# Mutating a minibinder against recombination protein NinB

The target, recombination protein NinB: MAGLSLSRVFVLRGDDGAQALYAFLRGNWRQLADAGKPLAITVSEHRAKRSTDQNKRYWAILNEIADTAWLNGKRYSAEAWAEHFKRQFIGTEELPDGSSVGISTTTLNVEEFGAYMTRIEVYAATTLGVELSTV

The starting minibinder: SNEGLTPEEIEERRKRALSPEVTRLGKAILRHVRKYRRKIRKIIKKYGPDSPEARELRRKFRRKLRRMVRKYKRALQ

Here is the predicted structure of the unmutated complex.
């Protein structure tokens, strides 16, 4: 159990998923409860397939921009570009200290996330002069 | 920036920026860039990067791109 992630996801598409969940619970729940660290279970509809593919494309675009684009005489990390694009194309939200952060892409539905990535691609092509290979 | 905007105004700007119209115009720009990419590679291979043919294609591409970007930016406002 040492080094185990605090969050596990089981997708119950069929018997294999259910058996995996049972095996994990059986092997771990009592030991963790006895240690004062009981498991909590969250059950929700699985929607990851669509978002996973979009998310892979999103990070591929950001990585290509990070690897190739120069702005202000320097290059920025993919994470820095992500923050920049969220602020610019989605919006900002206030933090407790009054400062701001880019609104998470998880607030976007499938159509909005596609539109957001299109905005990034246009920005890369027209402002950065970067021709994305993933387009 | 969203400075001075109400939550409702911020949401309206987000909806406009991610609208189908803005997305359509953006995709049109990307199609134009992809078409140019394919054409210019062929021209450079055939005539060289500094050929009159390459220069003319670049000029035509930039001219149309500027018009498309203007329309795109207007739709964002």
């Amino acid at each position: 159990m040492a080094g185990l992630s605090l969050s596990r996801v089981f997708v119950l598409r069929g018997d294999d998923g259910a058996q995996a969940l049972y095996a994990f619970l059986r092997g771990n729940w009592r030991q963790l409860a006895d240690a004062g660290k009981p498991l909590a279970i969250t059950v929700s509809e699985h929607r990851a397939k669509r978002s996973t593919d979009q998310n892979k494309r999103y990070w591929a675009i950001l990585n290509e921009i990070a690897d190739t684009a120069w702005l202000n005489g320097k290059r920025y990390s993919a994470e820095a570009w992500a923050e920049h694009f969220k602020r610019q194309f989605i919006g900002t939200e206030e933090l407790p200290d009054g400062s701001s952060v880019g609104i998470s892409t998880t607030t976007l539905n499938v159509e909005e996330f596609g539109a957001y990535m299109t905005r990034i691609e246009v920005y890369a092509a027209t402002t950065l002069g970067v021709e994305l290979s993933t387009v | 920036s969203n400075e001075g905007l109400t939550p409702e105004e911020i949401e309206e700007r987000r909806k406009r920026a991610l609208s189908p119209e803005v997305t359509r115009l953006g995709k049109a720009i990307l199609r134009h860039v992809r078409k140019y990419r394919r054409k210019i590679r062929k021209i450079i291979k055939k005539y060289g990067p500094d050929s009159p043919e390459a220069r003319e294609l670049r000029r035509k591409f930039r001219r149309k791109l500027r018009r498309m970007v203007r329309k795109y930016k207007r739709a964002l406002q």

None of these binders was made or tested, so every structure and binding outcome here is a prediction.

1. The first candidate combined Ile29Leu and Leu30Ile in the binder's second helix with Tyr72His in its third. Ile29 had grazed target Val122 and Thr126, Leu30 had rested against target Glu121 and Val122, and Tyr72 had touched Val122 while hydrogen-bonding to target Arg119. Making these mutations sent predicted binding sharply down, so the starting design remained the incumbent, the best so far. Leu29 sat closer and Ile30 kept the same partners, but His72 hardly reached the target. Binder Arg34 gained a salt bridge to target Glu121, while binder Arg37 lost its bridge to target Glu131. No single mutation could be blamed.

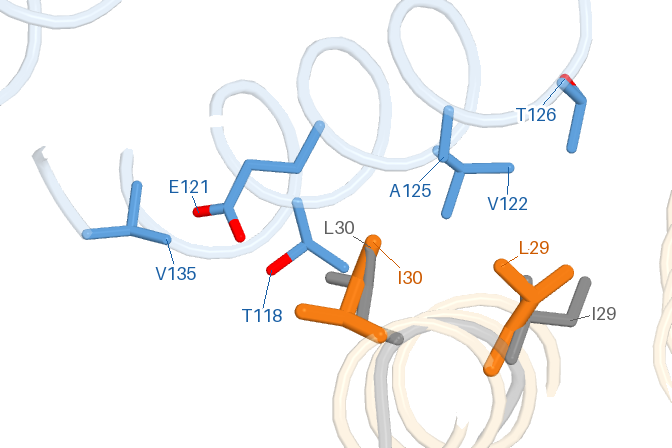
Leu30Ile and Ile29Leu near target Glu121, Val122 and Thr126, with old side chains gray, new ones orange and target residues blue. These views use one predicted model apiece and draw its polar contacts as dashes; a bond that most other predictions lack is treated as absent in the text.

2. Asn2Phe changed a loop residue near the binder's N-terminus that had no lasting contact with the target. With this mutation, predicted binding held steady, and the incumbent stayed. The phenylalanine found no regular partner either, which probably explained the indifference.

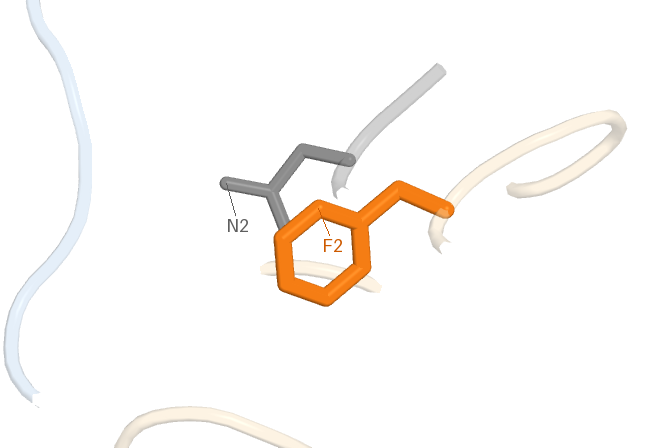
Asn2Phe, with the old binder laid onto the new pose and no target residue close enough to draw.

3. Asn2Leu came with Ile29Met and Leu30Thr. Asn2 had been free of the target, while Ile29 and Leu30 had faced the helical surface around target Val122. With these mutations in place, predicted binding was far weaker than for the incumbent, and they were dropped. The binder could not be placed reliably, leaving no new contacts to interpret. Small, polar threonine may have been a poor substitute for leucine, though its effect was not isolated.

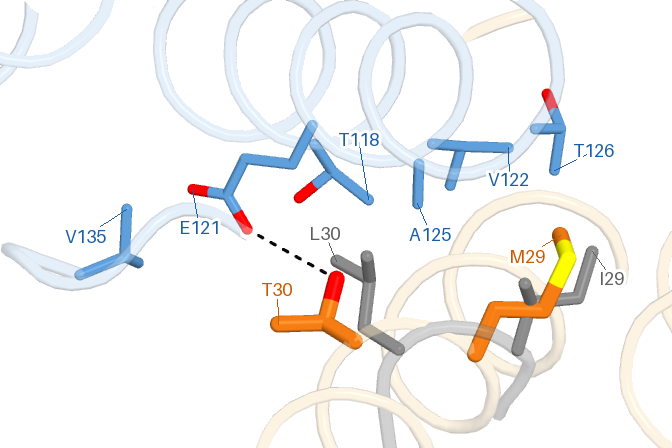
Leu30Thr and Ile29Met, shown with target Glu121, Val122, Ala125 and Thr126.

4. This candidate carried Arg34Gln and Arg37Ala in the second helix, plus Tyr72His. Arg34 had leaned on target Val135, Arg37 had formed a salt bridge with target Glu131, and Tyr72 had engaged target Arg119 and Val122. The predicted outcome, compared with the incumbent, was a loss, and nothing was kept. Gln34 and Ala37 only skimmed Glu131, and His72 only skimmed the tyrosine's partners. Shortening all these side chains probably left too little contact.

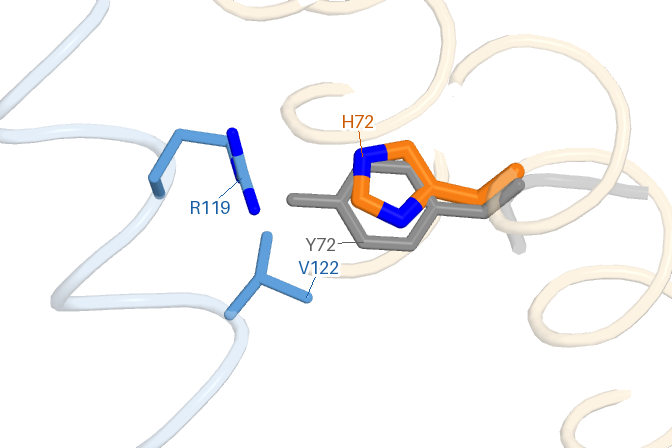
Tyr72His beside target Arg119 and Val122.

5. Ala17Gln lengthened a first-helix residue that had only brushed target Arg119. There was reason to expect that it made binding stronger, and this candidate became the incumbent. Gln17 lay against Arg119 and hydrogen-bonded to it. Glutamine's amide oxygen can accept a hydrogen bond from arginine, so the added reach and polarity plausibly explained the gain.

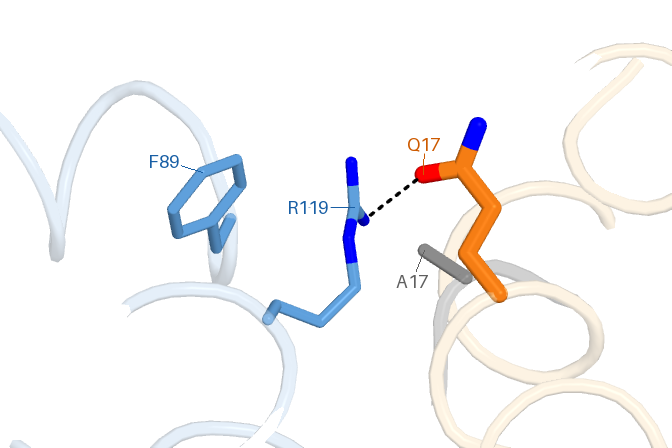
Ala17Gln beside target Phe89 and Arg119.

6. Lys73Arg exchanged one positive side chain for another at a third-helix position with no persistent target contact. When it was made, predicted binding stayed put, and lysine was retained. Arginine also stayed clear of the target, so its broader charged group apparently had nothing to offer.

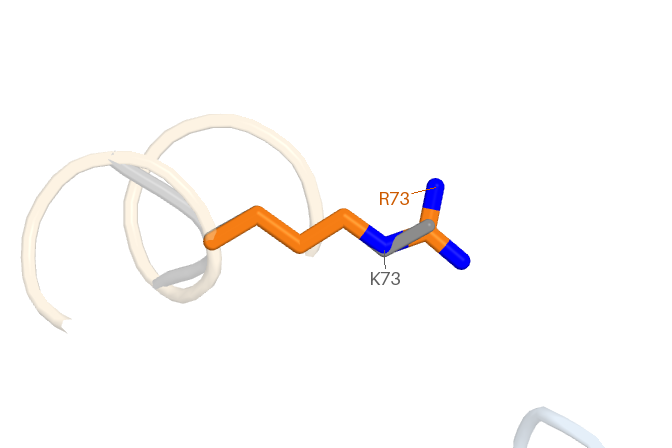
Lys73Arg, with no target residue near enough to show.

7. Leu30Ile was now tried alone, where leucine had nestled against target Glu121 and Val122. With this mutation, predicted binding weakened, and Leu30 stayed. Isoleucine touched the same residues, and binder Arg34 even gained a salt bridge to Glu121, so the contacts did not explain the loss. Isoleucine branches closer to the backbone, as threonine does, and that shape may have suited this helical position less well.

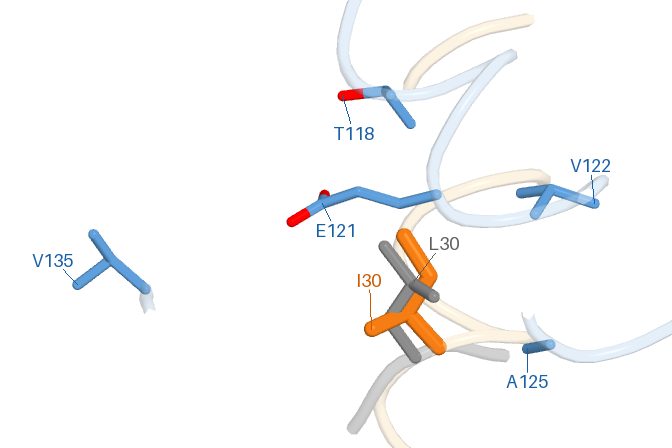
Leu30Ile among target Thr118, Glu121, Val122, Ala125 and Val135.

8. Ile10Thr in the first helix was paired with Tyr72Glu. Ile10 had lacked a steady partner, and Tyr72 by now rested only on target Val122. With both in place, predicted binding was stronger than for the incumbent, and both were carried forward. Thr10 lightly touched target Ile90, Gly91, Thr92 and Ile103, while Glu72 grazed target Arg119 and Val122. Elsewhere, binder Glu3 hydrogen-bonded to target Ser100, binder Arg13 bonded to the backbone of target Gln88, and binder Gln17 met target Phe89. Those contacts, or a negative charge near Arg119, may have helped, but neither mutation could be credited alone.

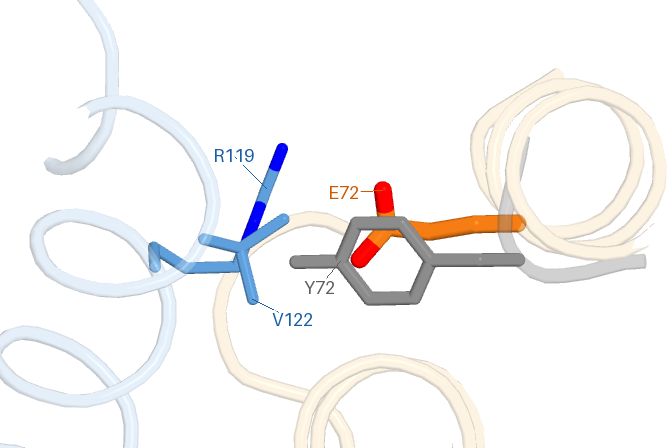
Tyr72Glu beside target Arg119 and Val122.

9. Asn2Phe returned in a binder whose Asn2 just reached target Thr92. Against the incumbent, the predicted outcome was a wash, and the mutation was set aside. The ring now spread along the target from Gln88 to Thr92, and binder Arg14 and Val33 gained contacts. However, binder Arg13 let go of target Gln88 and binder Gln17 left target Phe89, so gains and losses may have cancelled.

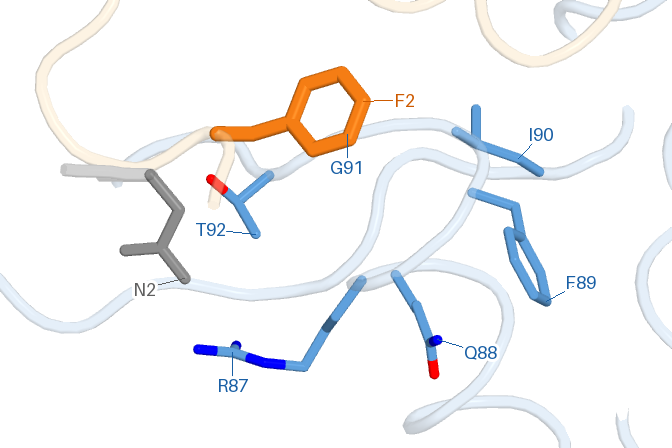
Asn2Phe near target Arg87 through Thr92, with the old binder laid onto the new pose.

10. Glu3Thr in the loop joined Arg14His and Gln17Tyr in the first helix. Glu3 had bonded with target Arg87 and Ser100, Arg14 had touched target Ile90 and paired with target Glu112, and Gln17 had engaged target Phe89 and Arg119. There was reason to expect much weaker binding, and the incumbent stood. Thr3 made only glancing contact, His14 stayed on Ile90, and Tyr17 lay against Phe89 and Arg119 without hydrogen bonding. Binder Glu72 gained a salt bridge to Arg119, but the polar bonds lost at the mutated sites probably mattered more.

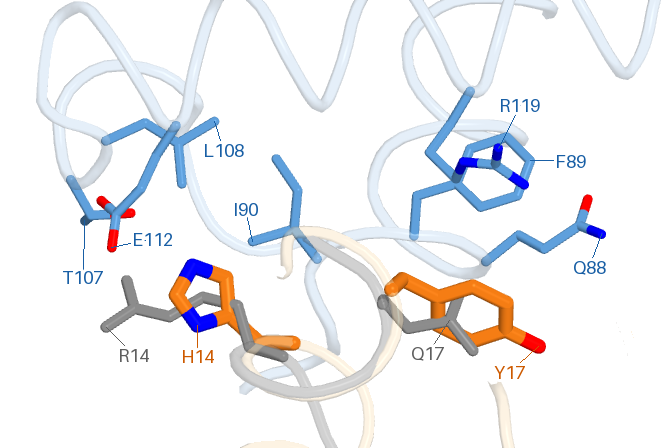
Arg14His and Gln17Tyr near target Phe89, Ile90, Glu112 and Arg119.

11. Asn2Phe was next combined with Arg37Asn and the third-helix mutation Val69Lys. Asn2 had brushed target Thr92, Arg37 had held its salt bridge to target Glu131, and Val69 had grazed target Thr126. Making these mutations sent predicted binding up, and all three entered the incumbent. Phe2 covered target Gln88 through Gly91, Asn37 hydrogen-bonded to Glu131, and Lys69 skimmed target Val122 and Thr126. Binder Val33 and Arg34 also settled against target Ala125 and Glu131, respectively. Since Asn2Phe alone had been neutral, the gain probably needed at least one of its companions.

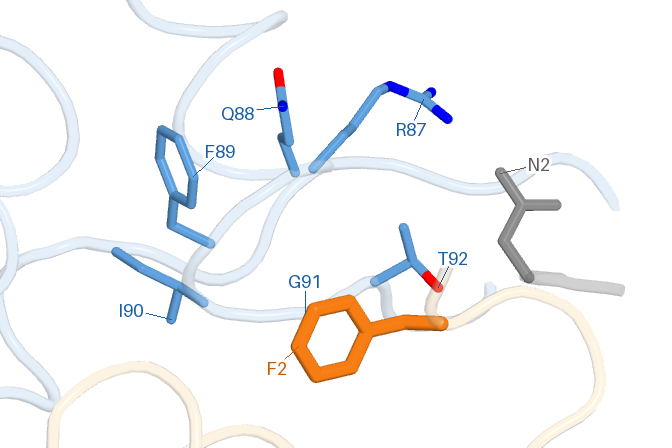
Asn2Phe alongside target Gln88, Phe89, Ile90 and Gly91.

12. Arg14Leu replaced an arginine that had lain against target Ile90 and hydrogen-bonded to its backbone. With this mutation, modelled binding weakened, so Arg14 was kept. Leucine still touched Ile90, but its side chain could not donate a hydrogen bond, a likely cause of the loss. Binder Gln17 also lost its backbone bond to target Arg119, and binder Leu18 slipped off target Leu108.

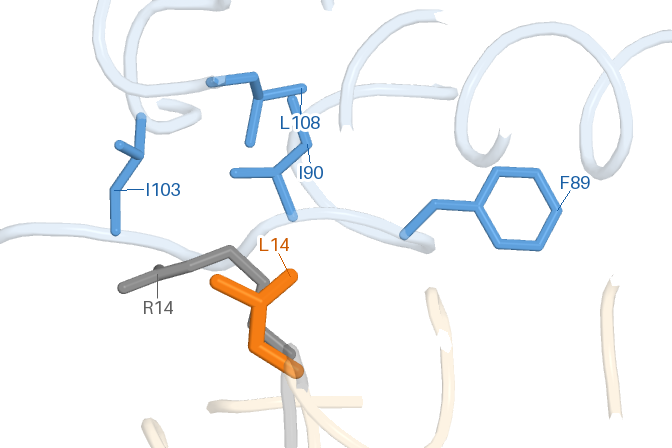
Arg14Leu near target Phe89, Ile90, Ile103 and Leu108.

13. Asn37Ser shortened a second-helix residue that had hydrogen-bonded to target Glu131. With serine in place, predicted binding was about the same as for the incumbent, which kept Asn37. Serine also bonded to Glu131, although binder Arg34 no longer rested there. A hydroxyl and an amide can each donate to a carboxylate, and either seemed sufficient.

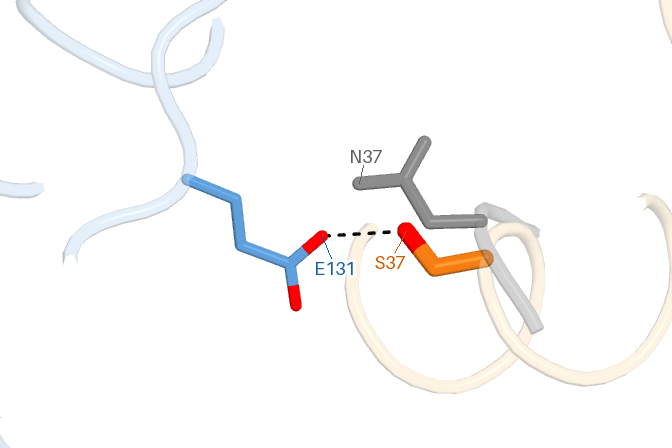
Asn37Ser beside target Glu131.

14. Phe2Tyr, Arg14Ile and Arg34Gln came together. Phe2 had covered target Gln88 through Gly91, Arg14 had bonded to the backbone of target Ile90, and Arg34 had leaned on target Glu131. The computed outcome relative to the incumbent was a loss, and the set was discarded. Tyr2 had no stable contact, Ile14 touched target Ile90 and Glu112 without the hydrogen bond, and Gln34 scarcely reached Glu131. The result echoed Arg14Leu, although any of the mutations could have contributed.

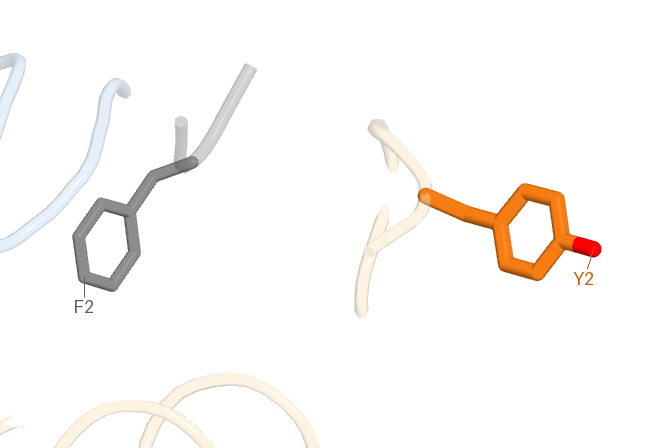
Phe2Tyr, with the old binder laid onto the new pose and no target residue within drawing range.

15. Gln17Ala and Lys69Val restored two starting residues. Gln17 had hydrogen-bonded to target Arg119 through its side chain and backbone, while Lys69 had lightly touched target Val122 and Thr126. There was reason to expect that the reversal weakened binding, and it was not adopted. Ala17 merely brushed Arg119 and Val69 brushed Thr126. Binder Leu76 also left Arg119, though binder Glu72 formed a salt bridge to it. Given candidate 5, losing the glutamine was the likelier cause.

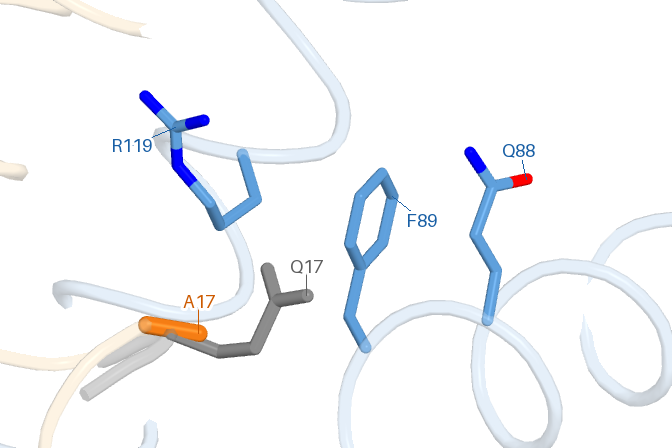
Gln17Ala near target Gln88, Phe89 and Arg119.

16. Val22Asp put a negative charge in the second helix, where valine had pressed against target Arg119. When it was made, predicted binding went down steeply, and Val22 stayed. Asp22 did form a salt bridge with Arg119, but binder Gln17 lost its side-chain bond to that arginine, binder Leu76 came away from it, and binder Thr23 left target Thr118. Stripping water from a carboxylate is costly, and the bridge probably repaid neither that cost nor the disruption around it.

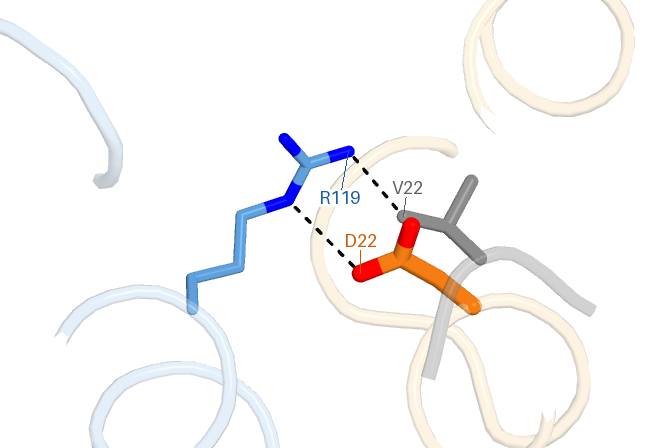
Val22Asp beside target Arg119.

17. Val33Ile added a carbon to a second-helix residue that had sat against target Ala125. With this mutation, predicted binding held steady, and the incumbent was unchanged. Ile33 only grazed target Ala125 and Thr126, while binder Ile29 and Arg34 eased off target Val122 and Glu131, respectively. The extra bulk appeared tolerable without improving the fit.

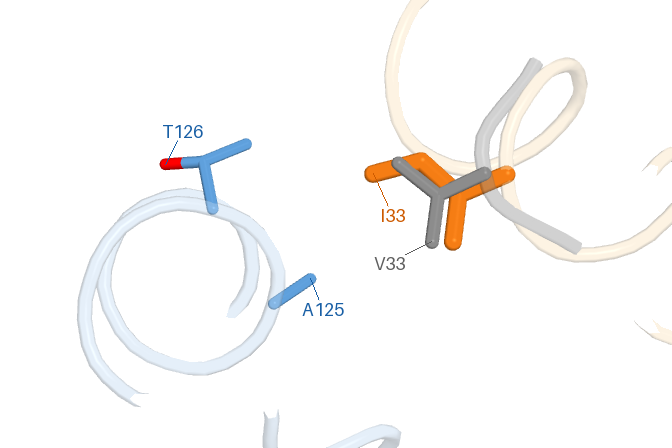
Val33Ile beside target Ala125 and Thr126.

18. Leu18Pro in the first helix accompanied Leu65Gln and Leu76Glu in the third. Leu18 had tucked against target Leu108, Ala115 and Tyr116, Leu65 had brushed target Thr126, and Leu76 had rested on target Arg119. With these in place, predicted binding was far weaker than for the incumbent, and none was kept. The pose shifted: Pro18 met Ala115 and Arg119, Gln65 lay against Thr126, Glu76 formed a salt bridge with Arg119, and binder Phe2 lost target Phe89 through Gly91. Proline's tendency to disrupt helices and the loss of hydrophobic surface were both plausible causes.

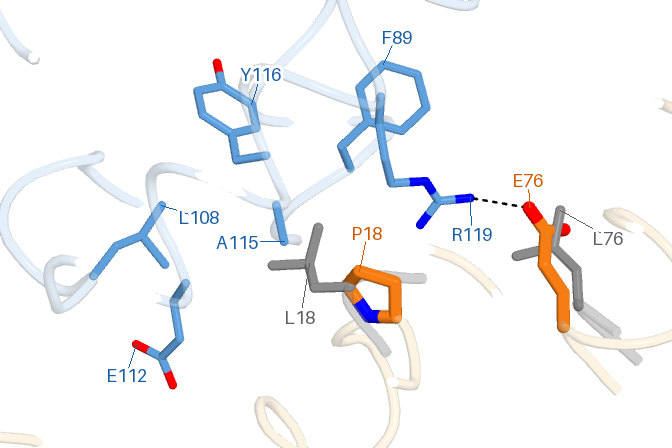
Leu18Pro and Leu76Glu near target Leu108, Ala115, Tyr116 and Arg119.

19. Leu30Tyr was combined with Asn37Arg and Leu65Arg. Leu30 had contacted target Glu121 and Val122, Asn37 had bonded to target Glu131, and Leu65 had just reached target Thr126. The predicted outcome against the incumbent was a large loss, and the candidate was dropped. Tyr30 kept Glu121 but traded Val122 for target Ala125 and Val135, while binder Val33 lost Ala125. Arg37 bonded to the backbone of target Ala125 and Gly129, and Arg65 remained peripheral. The bulky ring may have crowded its neighbours, though it was never tried alone.

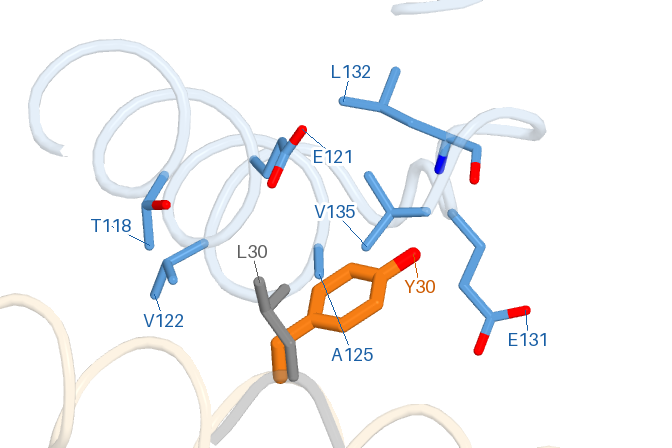
Leu30Tyr among target Glu121, Val122, Ala125 and Val135.

The best design overall was candidate 11, carrying Asn2Phe, Ile10Thr, Ala17Gln, Arg37Asn, Val69Lys and Tyr72Glu. It was predicted to bind far better than the start, and its interface was modelled with confidence.

Its sequence: SFEGLTPEETEERRKRQLSPEVTRLGKAILRHVRKYNRKIRKIIKKYGPDSPEARELRRKFRRKLRRMKRKEKRALQ

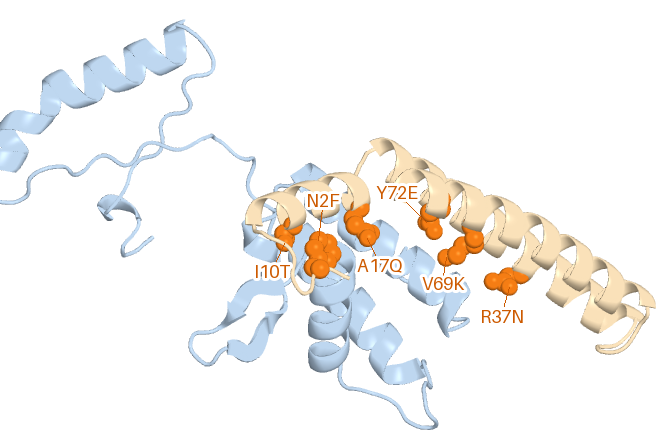
The final complex, with the target pale blue, the binder pale orange and side chains that differ from the start as orange spheres.

The predictions favored a binder that surrounded target Arg119 with neutral close partners: glutamine at position 17 for hydrogen bonding, and hydrophobic Val22 and Leu76 for packing. Nearby, they favored binder Leu18 against target Leu108, Ala115 and Tyr116, and arginine at binder position 14, which could both touch target Ile90 and bond to its backbone. Binder Phe2 covered target Gln88 through Gly91, though it brought no predicted gain alone.

Along the binder's second helix, the preferred face had Thr23 on target Thr118 and aliphatic Ile29, Leu30 and Val33 over target Glu121, Val122 and Ala125. Binder Arg34 and a hydrogen-bond donor at position 37 met target Glu131, with asparagine and serine serving about equally.

The predictions argued against replacing binder Leu30, even with isoleucine, against a purely hydrophobic residue at position 14, and, less conclusively, against proline at 18. They also warned against trading hydrophobic contact with target Arg119 for a salt bridge: both candidates that did so, with Asp22 alone or Glu76 among other mutations, were predicted to bind far more weakly.